User: The target is a phage protein from Bacillus thuringiensis: MQNTKEFTKFELTAEAGTQSYKGILKFQDLKSAMEYAYNRAWNLYGEAASNGQFPTIFDYYEKGMTYEEAIDAFTKSMRENVKYTAVPCE

The starting binder is an antibody Fv: VH: QVQLQESGPGLVKPSQTLSLSCTVSGGSVSDIRYFWSWIRQYPGKGLEWIGYIHNEILKFYNPSLKSRITISQHTSENQFSLKLNSVTVADTAVYYCARLHPKPGGAAAFDIWGQGTMVTVSS VL: QSVLTQPPSASGSPGQSVTISCTGTSSEIRNIDSVSWYQHHPGKAPKLIISEATKRPSGVPDRFSGSKSGNTASLTVSGLQAEDEAEYYCSSLDSNYHPVFGGGTKLTVL

What is the site like?

Reply: It is mostly helical, with hydrophobic side chains such as Ile57, Phe58, Tyr67 and Phe74 alongside acidic Asp59 and Glu62. Target residues have no prefix, while H: and L: mark the binder's heavy and light chains, each numbered sequentially. All structures and outcomes here are model predictions, so experiments might show something different.

User: H:Ala108 grazes Phe58, and L:Arg30 forms a salt bridge with Glu62. Does changing H:alanine 108 to valine and L:arginine 30 to proline reduce affinity?

Reply: Yes, predicted affinity drops sharply, and no reliable pose emerges. Valine may crowd Phe58, or proline may distort its loop. The starting design remains the parent, the best so far and the basis for further edits.

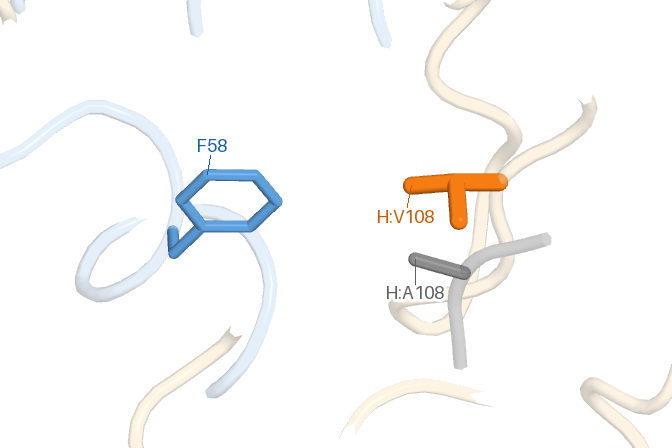
H:alanine 108 to valine is shown near Phe58, with the old side chain gray, the new one orange and the target blue. Each close-up shows one of several predicted models, with close polar atoms joined by dashes; a bond that most other predictions lack is treated as absent in the text.

User: H:Arg33 rests against Tyr67, and H:Ile57 against Trp42, Asn43 and Gly46. What happens with H:arginine 33 to phenylalanine and H:isoleucine 57 to valine?

Reply: Modelled affinity falls steeply. The binder cannot be placed with confidence, so contacts offer no explanation.

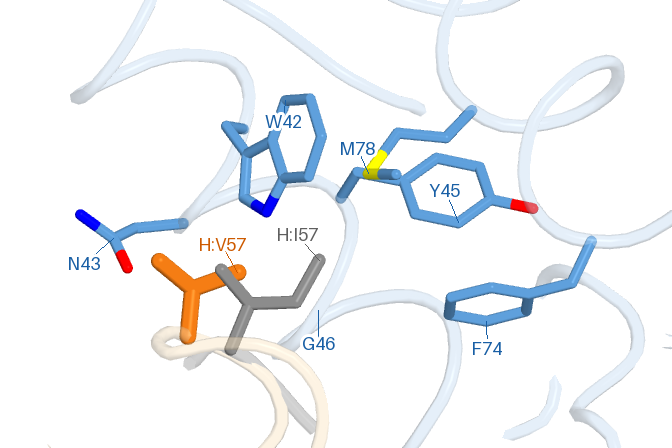
H:isoleucine 57 to valine is overlaid on the parent's pose near Trp42, Asn43 and Gly46.

User: H:Tyr52 brushes Phe58, while H:His54 meets Ile57 and Phe74. Where does H:tyrosine 52 to lysine with H:histidine 54 to asparagine land?

Reply: Far below the parent in the predictions, with no dependable pose. Charged or polar replacements for these rings may suit the hydrophobic patch poorly.

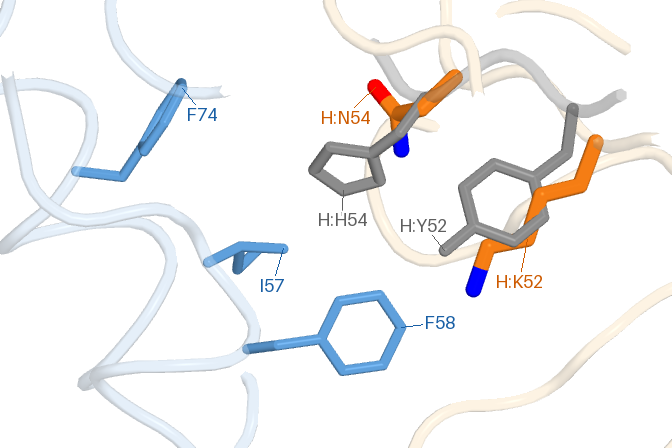
H:tyrosine 52 to lysine and H:histidine 54 to asparagine appear with Ile57, Phe58 and Phe74.

User: H:Leu58 touches Thr56, and L:His98 has no stable contact. Changing H:leucine 58 to proline and L:histidine 98 to arginine would impair recognition. True?

Reply: Not true; predicted recognition improves greatly, and this design becomes the parent. The pose shifts, seating H:Pro58 against Trp42, Gly46 and Phe74, while L:Arg98 hydrogen-bonds to Asn51 and the Ser50 backbone. H:Ile57 trades Trp42 and Asn43 for the target's Ile57 and Phe74, H:Ile32 gains Tyr67, and H:Lys59 loses its backbone hydrogen bond to Ser50. Proline's compact ring probably fits the space over Gly46, and arginine's length may bring polar partners within reach, but their contributions cannot be separated.

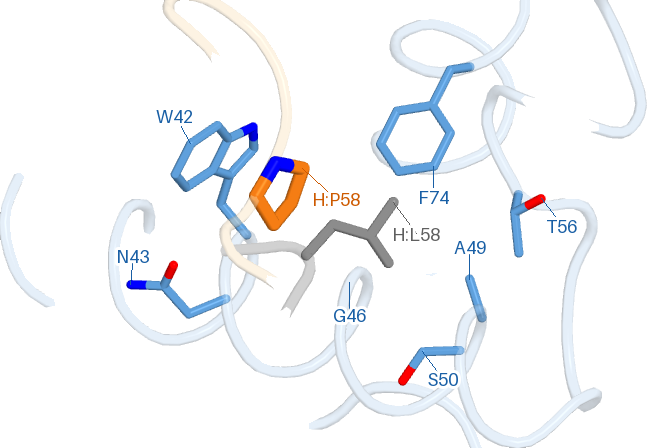
H:leucine 58 to proline is shown with Trp42, Gly46, Thr56 and Phe74.

User: L:Arg30 now forms salt bridges with Asp59 and Glu62, while L:Ser34 has no consistent partner. Does L:arginine 30 to histidine with L:serine 34 to tyrosine reduce affinity?

Reply: No, computed affinity increases, and both edits join the parent. L:His30 makes no lasting contact, but L:Tyr34 lies against Glu62 and hydrogen-bonds to it. That combination may be worth more than the lost salt bridges, though neither edit is tested alone.

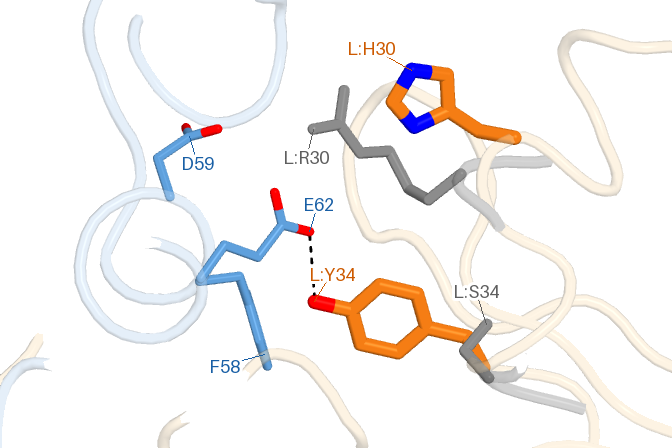
L:arginine 30 to histidine and L:serine 34 to tyrosine appear with Phe58, Asp59 and Glu62.

User: H:Pro102 contacts Phe58 and Tyr61, and its backbone hydrogen-bonds to Tyr67. L:Tyr97 covers Thr56, Phe58, Asp59 and Glu62, hydrogen-bonding to both acids. What happens with H:proline 102 to valine and L:tyrosine 97 to isoleucine?

Reply: Predicted affinity plunges, leaving the pose uncertain. Isoleucine lacks tyrosine's hydroxyl, and losing proline may loosen the third heavy-chain loop.

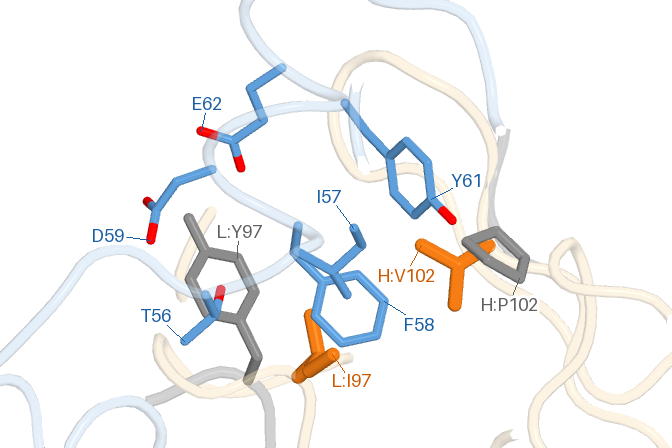
H:proline 102 to valine and L:tyrosine 97 to isoleucine are overlaid on the parent's pose near Phe58, Asp59, Tyr61 and Glu62.

User: H:Gly105, in the same loop as H:Pro102, shares a backbone-to-backbone hydrogen bond with Tyr61. Where does H:proline 102 to leucine with H:glycine 105 to asparagine land?

Reply: Far below the parent, as modelled, without a trustworthy pose. The loop's shape may depend on proline's rigidity, glycine's backbone freedom, or both.

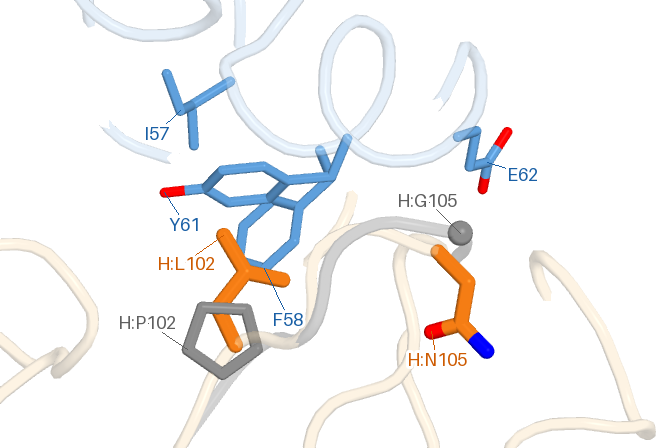
H:proline 102 to leucine and H:glycine 105 to asparagine are overlaid on the parent's pose near Phe58 and Tyr61.

User: L:Tyr34 engages Glu62, and L:Asn96 rests on Ser50. Changing L:tyrosine 34 to proline and L:asparagine 96 to arginine would impair recognition. True?

Reply: True, recognition is predicted to weaken. L:Arg96 touches Asn51 and hydrogen-bonds to its backbone, but L:Arg98 loses its own bond to Asn51. L:Pro34 has no stable contact, and L:Asp33 comes close to Glu62. Lost bonds and repulsion between the acids may outweigh the gains.

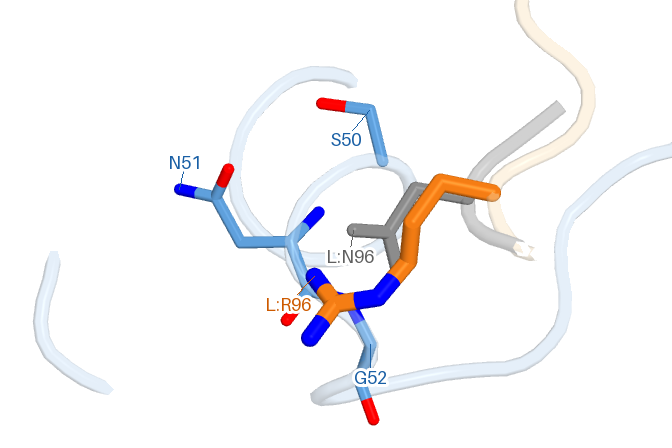
L:asparagine 96 to arginine is shown with Ser50, Asn51 and Gly52.

User: H:Phe35 lies against Ile57 and Phe58, and L:Tyr34 against Glu62. Does H:phenylalanine 35 to tyrosine with L:tyrosine 34 to aspartate reduce affinity?

Reply: Yes, expected affinity decreases greatly, and the binder's placement is unclear. The added hydroxyl may be costly to bury, and aspartate may repel Glu62.

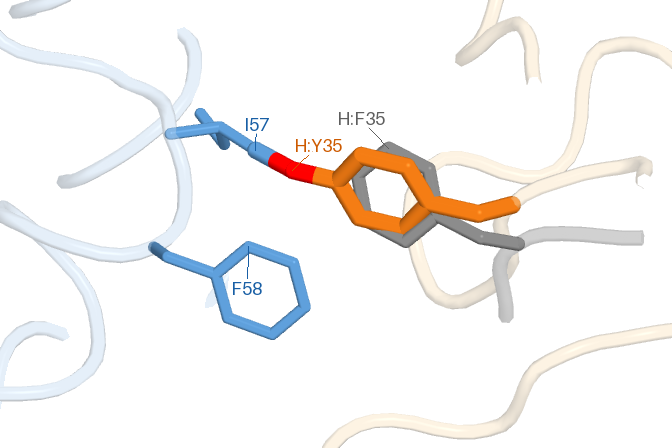
H:phenylalanine 35 to tyrosine appears beside Ile57 and Phe58.

User: H:Pro58 sits against Trp42, Gly46 and Phe74, while H:Gly106 skims Tyr61 and Glu62. What happens with H:proline 58 to valine and H:glycine 106 to tyrosine?

Reply: Computed affinity falls sharply, with no convincing pose. Valine may reshape the second heavy-chain loop, or tyrosine may not fit where glycine does.

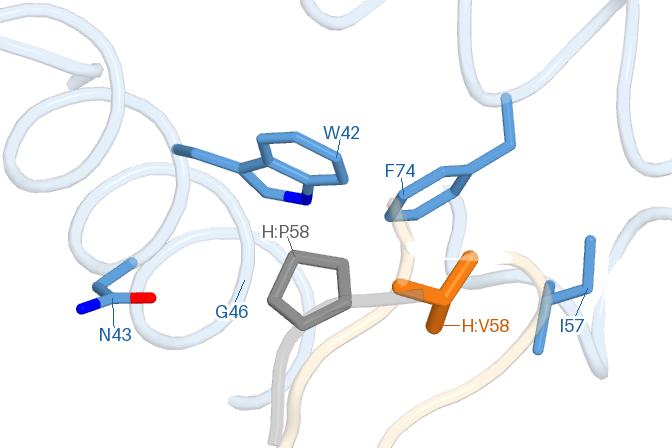
H:proline 58 to valine is shown with Trp42, Gly46 and Phe74.

User: L:Leu93 contacts Phe58, and L:Asn96 contacts Ser50. Where does L:leucine 93 to valine with L:asparagine 96 to leucine land?

Reply: Its predicted affinity is far below the parent's, and its pose is unresolved. Valine may fall short of Phe58, while leucine may be a poor match for polar Ser50.

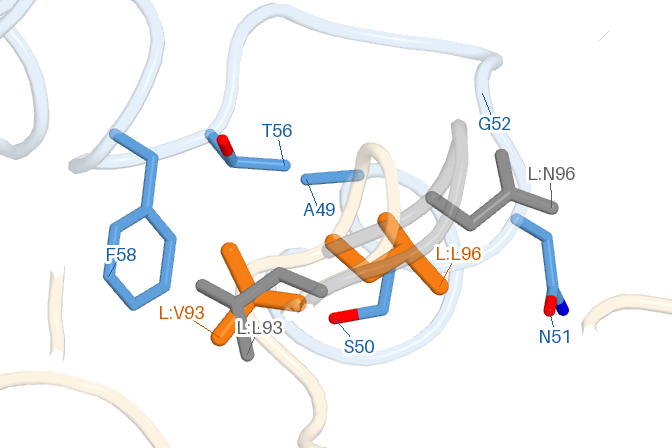
L:leucine 93 to valine and L:asparagine 96 to leucine are overlaid on the parent's pose near Ser50 and Phe58.

User: The parent keeps H:Pro58 on Trp42, Gly46 and Phe74, and L:Tyr34 on Glu62. Changing H:proline 58 to leucine and L:tyrosine 34 to serine would impair recognition. True?

Reply: True, modelled recognition suffers badly. H:Leu58 keeps Gly46 and Phe74 but misses Trp42. H:Ile57 returns to Trp42 and leaves the target's Ile57, while H:Ile32 loses Tyr67 and H:Glu56 loses Ile71. L:Ser34 no longer holds Glu62, although L:His30 now hydrogen-bonds to it. This double reversion suggests that the proline, the tyrosine or both matter.

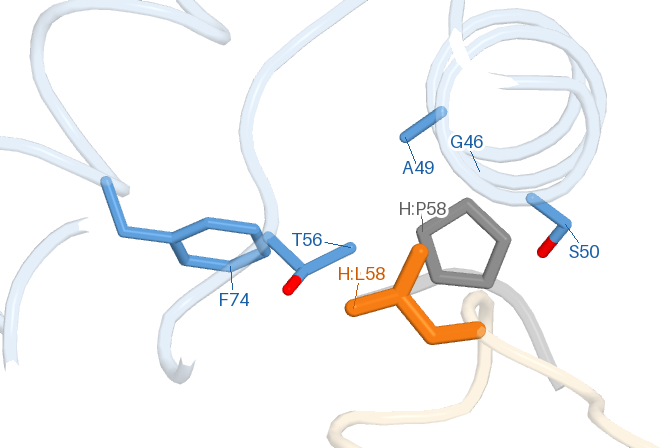
H:proline 58 to leucine appears near Gly46 and Phe74, with the parent overlaid on the new pose.

User: H:Phe35 covers Ile57 and Phe58, and H:Tyr52 only grazes Phe58. Does H:phenylalanine 35 to isoleucine with H:tyrosine 52 to methionine reduce affinity?

Reply: Yes, a large decrease is predicted. H:Ile35 keeps Phe58 but loses Ile57, H:Met52 makes only glancing contact, and L:Tyr97 stops packing against Glu62. Spanning both hydrophobic residues may take phenylalanine's broad ring, though the methionine could also contribute to the loss.

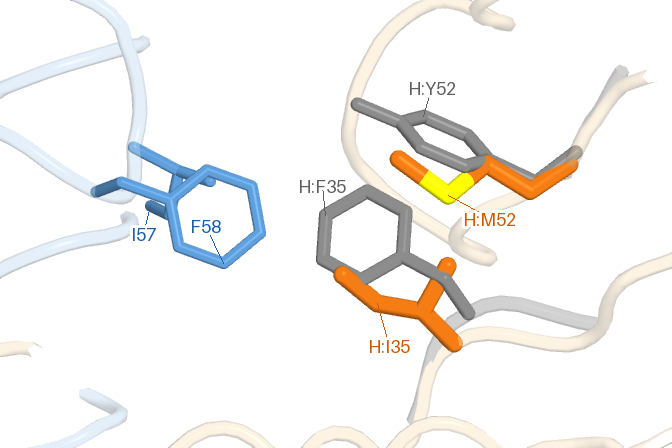
H:phenylalanine 35 to isoleucine and H:tyrosine 52 to methionine appear with Ile57 and Phe58.

User: H:Leu100 brushes Phe58, and L:Asn96 touches Ser50. What happens with H:leucine 100 to isoleucine and L:asparagine 96 to tryptophan?

Reply: Predicted affinity falls steeply. H:Ile100 makes no consistent contact, while L:Trp96 lies across Ser50 and Asn51. These small contact changes do not explain so large a drop.

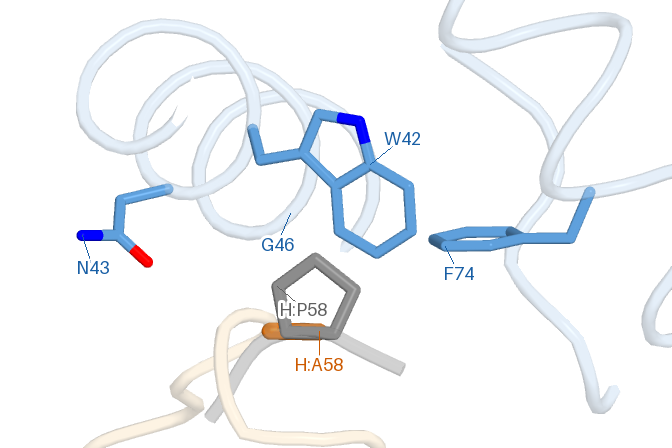
H:proline 58 to alanine is shown with Trp42, Gly46 and Phe74.



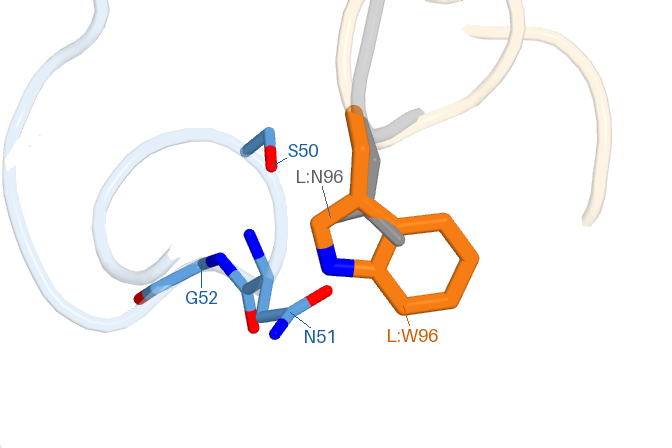
L:asparagine 96 to tryptophan is shown with Ser50, Asn51 and Gly52.

User: One design falls between those two in order. With H:Pro58 on Trp42, Gly46 and Phe74, and L:Leu93 on Phe58, where does H:proline 58 to alanine with L:leucine 93 to serine land?

Reply: Far below the parent in the predictions, with no reliable pose. Both edits remove nonpolar surface, which probably loosens the packing.

User: Which design comes out best overall?

Reply: The one combining H:leucine 58 to proline, L:histidine 98 to arginine, L:arginine 30 to histidine and L:serine 34 to tyrosine. It is predicted to bind far better than the start, with moderate confidence in its interface: VH: QVQLQESGPGLVKPSQTLSLSCTVSGGSVSDIRYFWSWIRQYPGKGLEWIGYIHNEIPKFYNPSLKSRITISQHTSENQFSLKLNSVTVADTAVYYCARLHPKPGGAAAFDIWGQGTMVTVSS VL: QSVLTQPPSASGSPGQSVTISCTGTSSEIHNIDYVSWYQHHPGKAPKLIISEATKRPSGVPDRFSGSKSGNTASLTVSGLQAEDEAEYYCSSLDSNYRPVFGGGTKLTVL

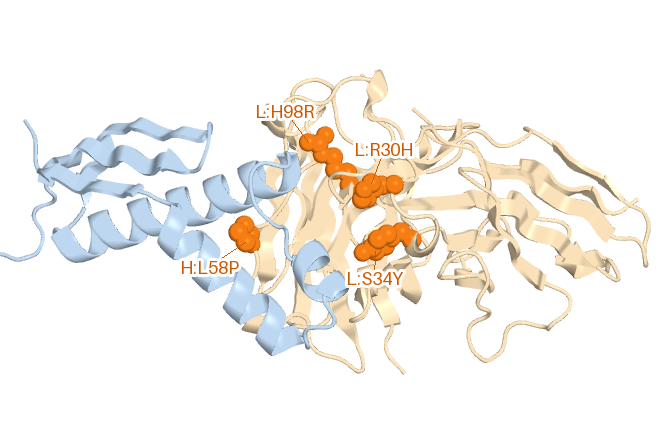
The final complex shows the target in pale blue, the binder in pale orange and the changed side chains as orange spheres.

User: What does this target want from a binder?

Reply: The predictions favor hydrophobic cover over Ile57 and Phe58, supplied by aromatic H:Phe35 and aliphatic H:Ile57, H:Pro102 and L:Leu93, with compact H:Pro58 against Trp42, Gly46 and Phe74. Around that core, they favor tyrosines at L:34 and L:97 that pack and hydrogen-bond at the acidic edge, a long donor at L:98 for Asn51, and backbone bonds from H:Pro102 to Tyr67 and H:Gly105 to Tyr61.

They disfavor smaller or more polar residues in the core, acids near Glu62, larger or nonpolar replacements for L:Asn96, and loss of H:Pro58, H:Pro102 or the glycines at H:105 and H:106. Because the edits come in pairs, each single-position preference remains an inference.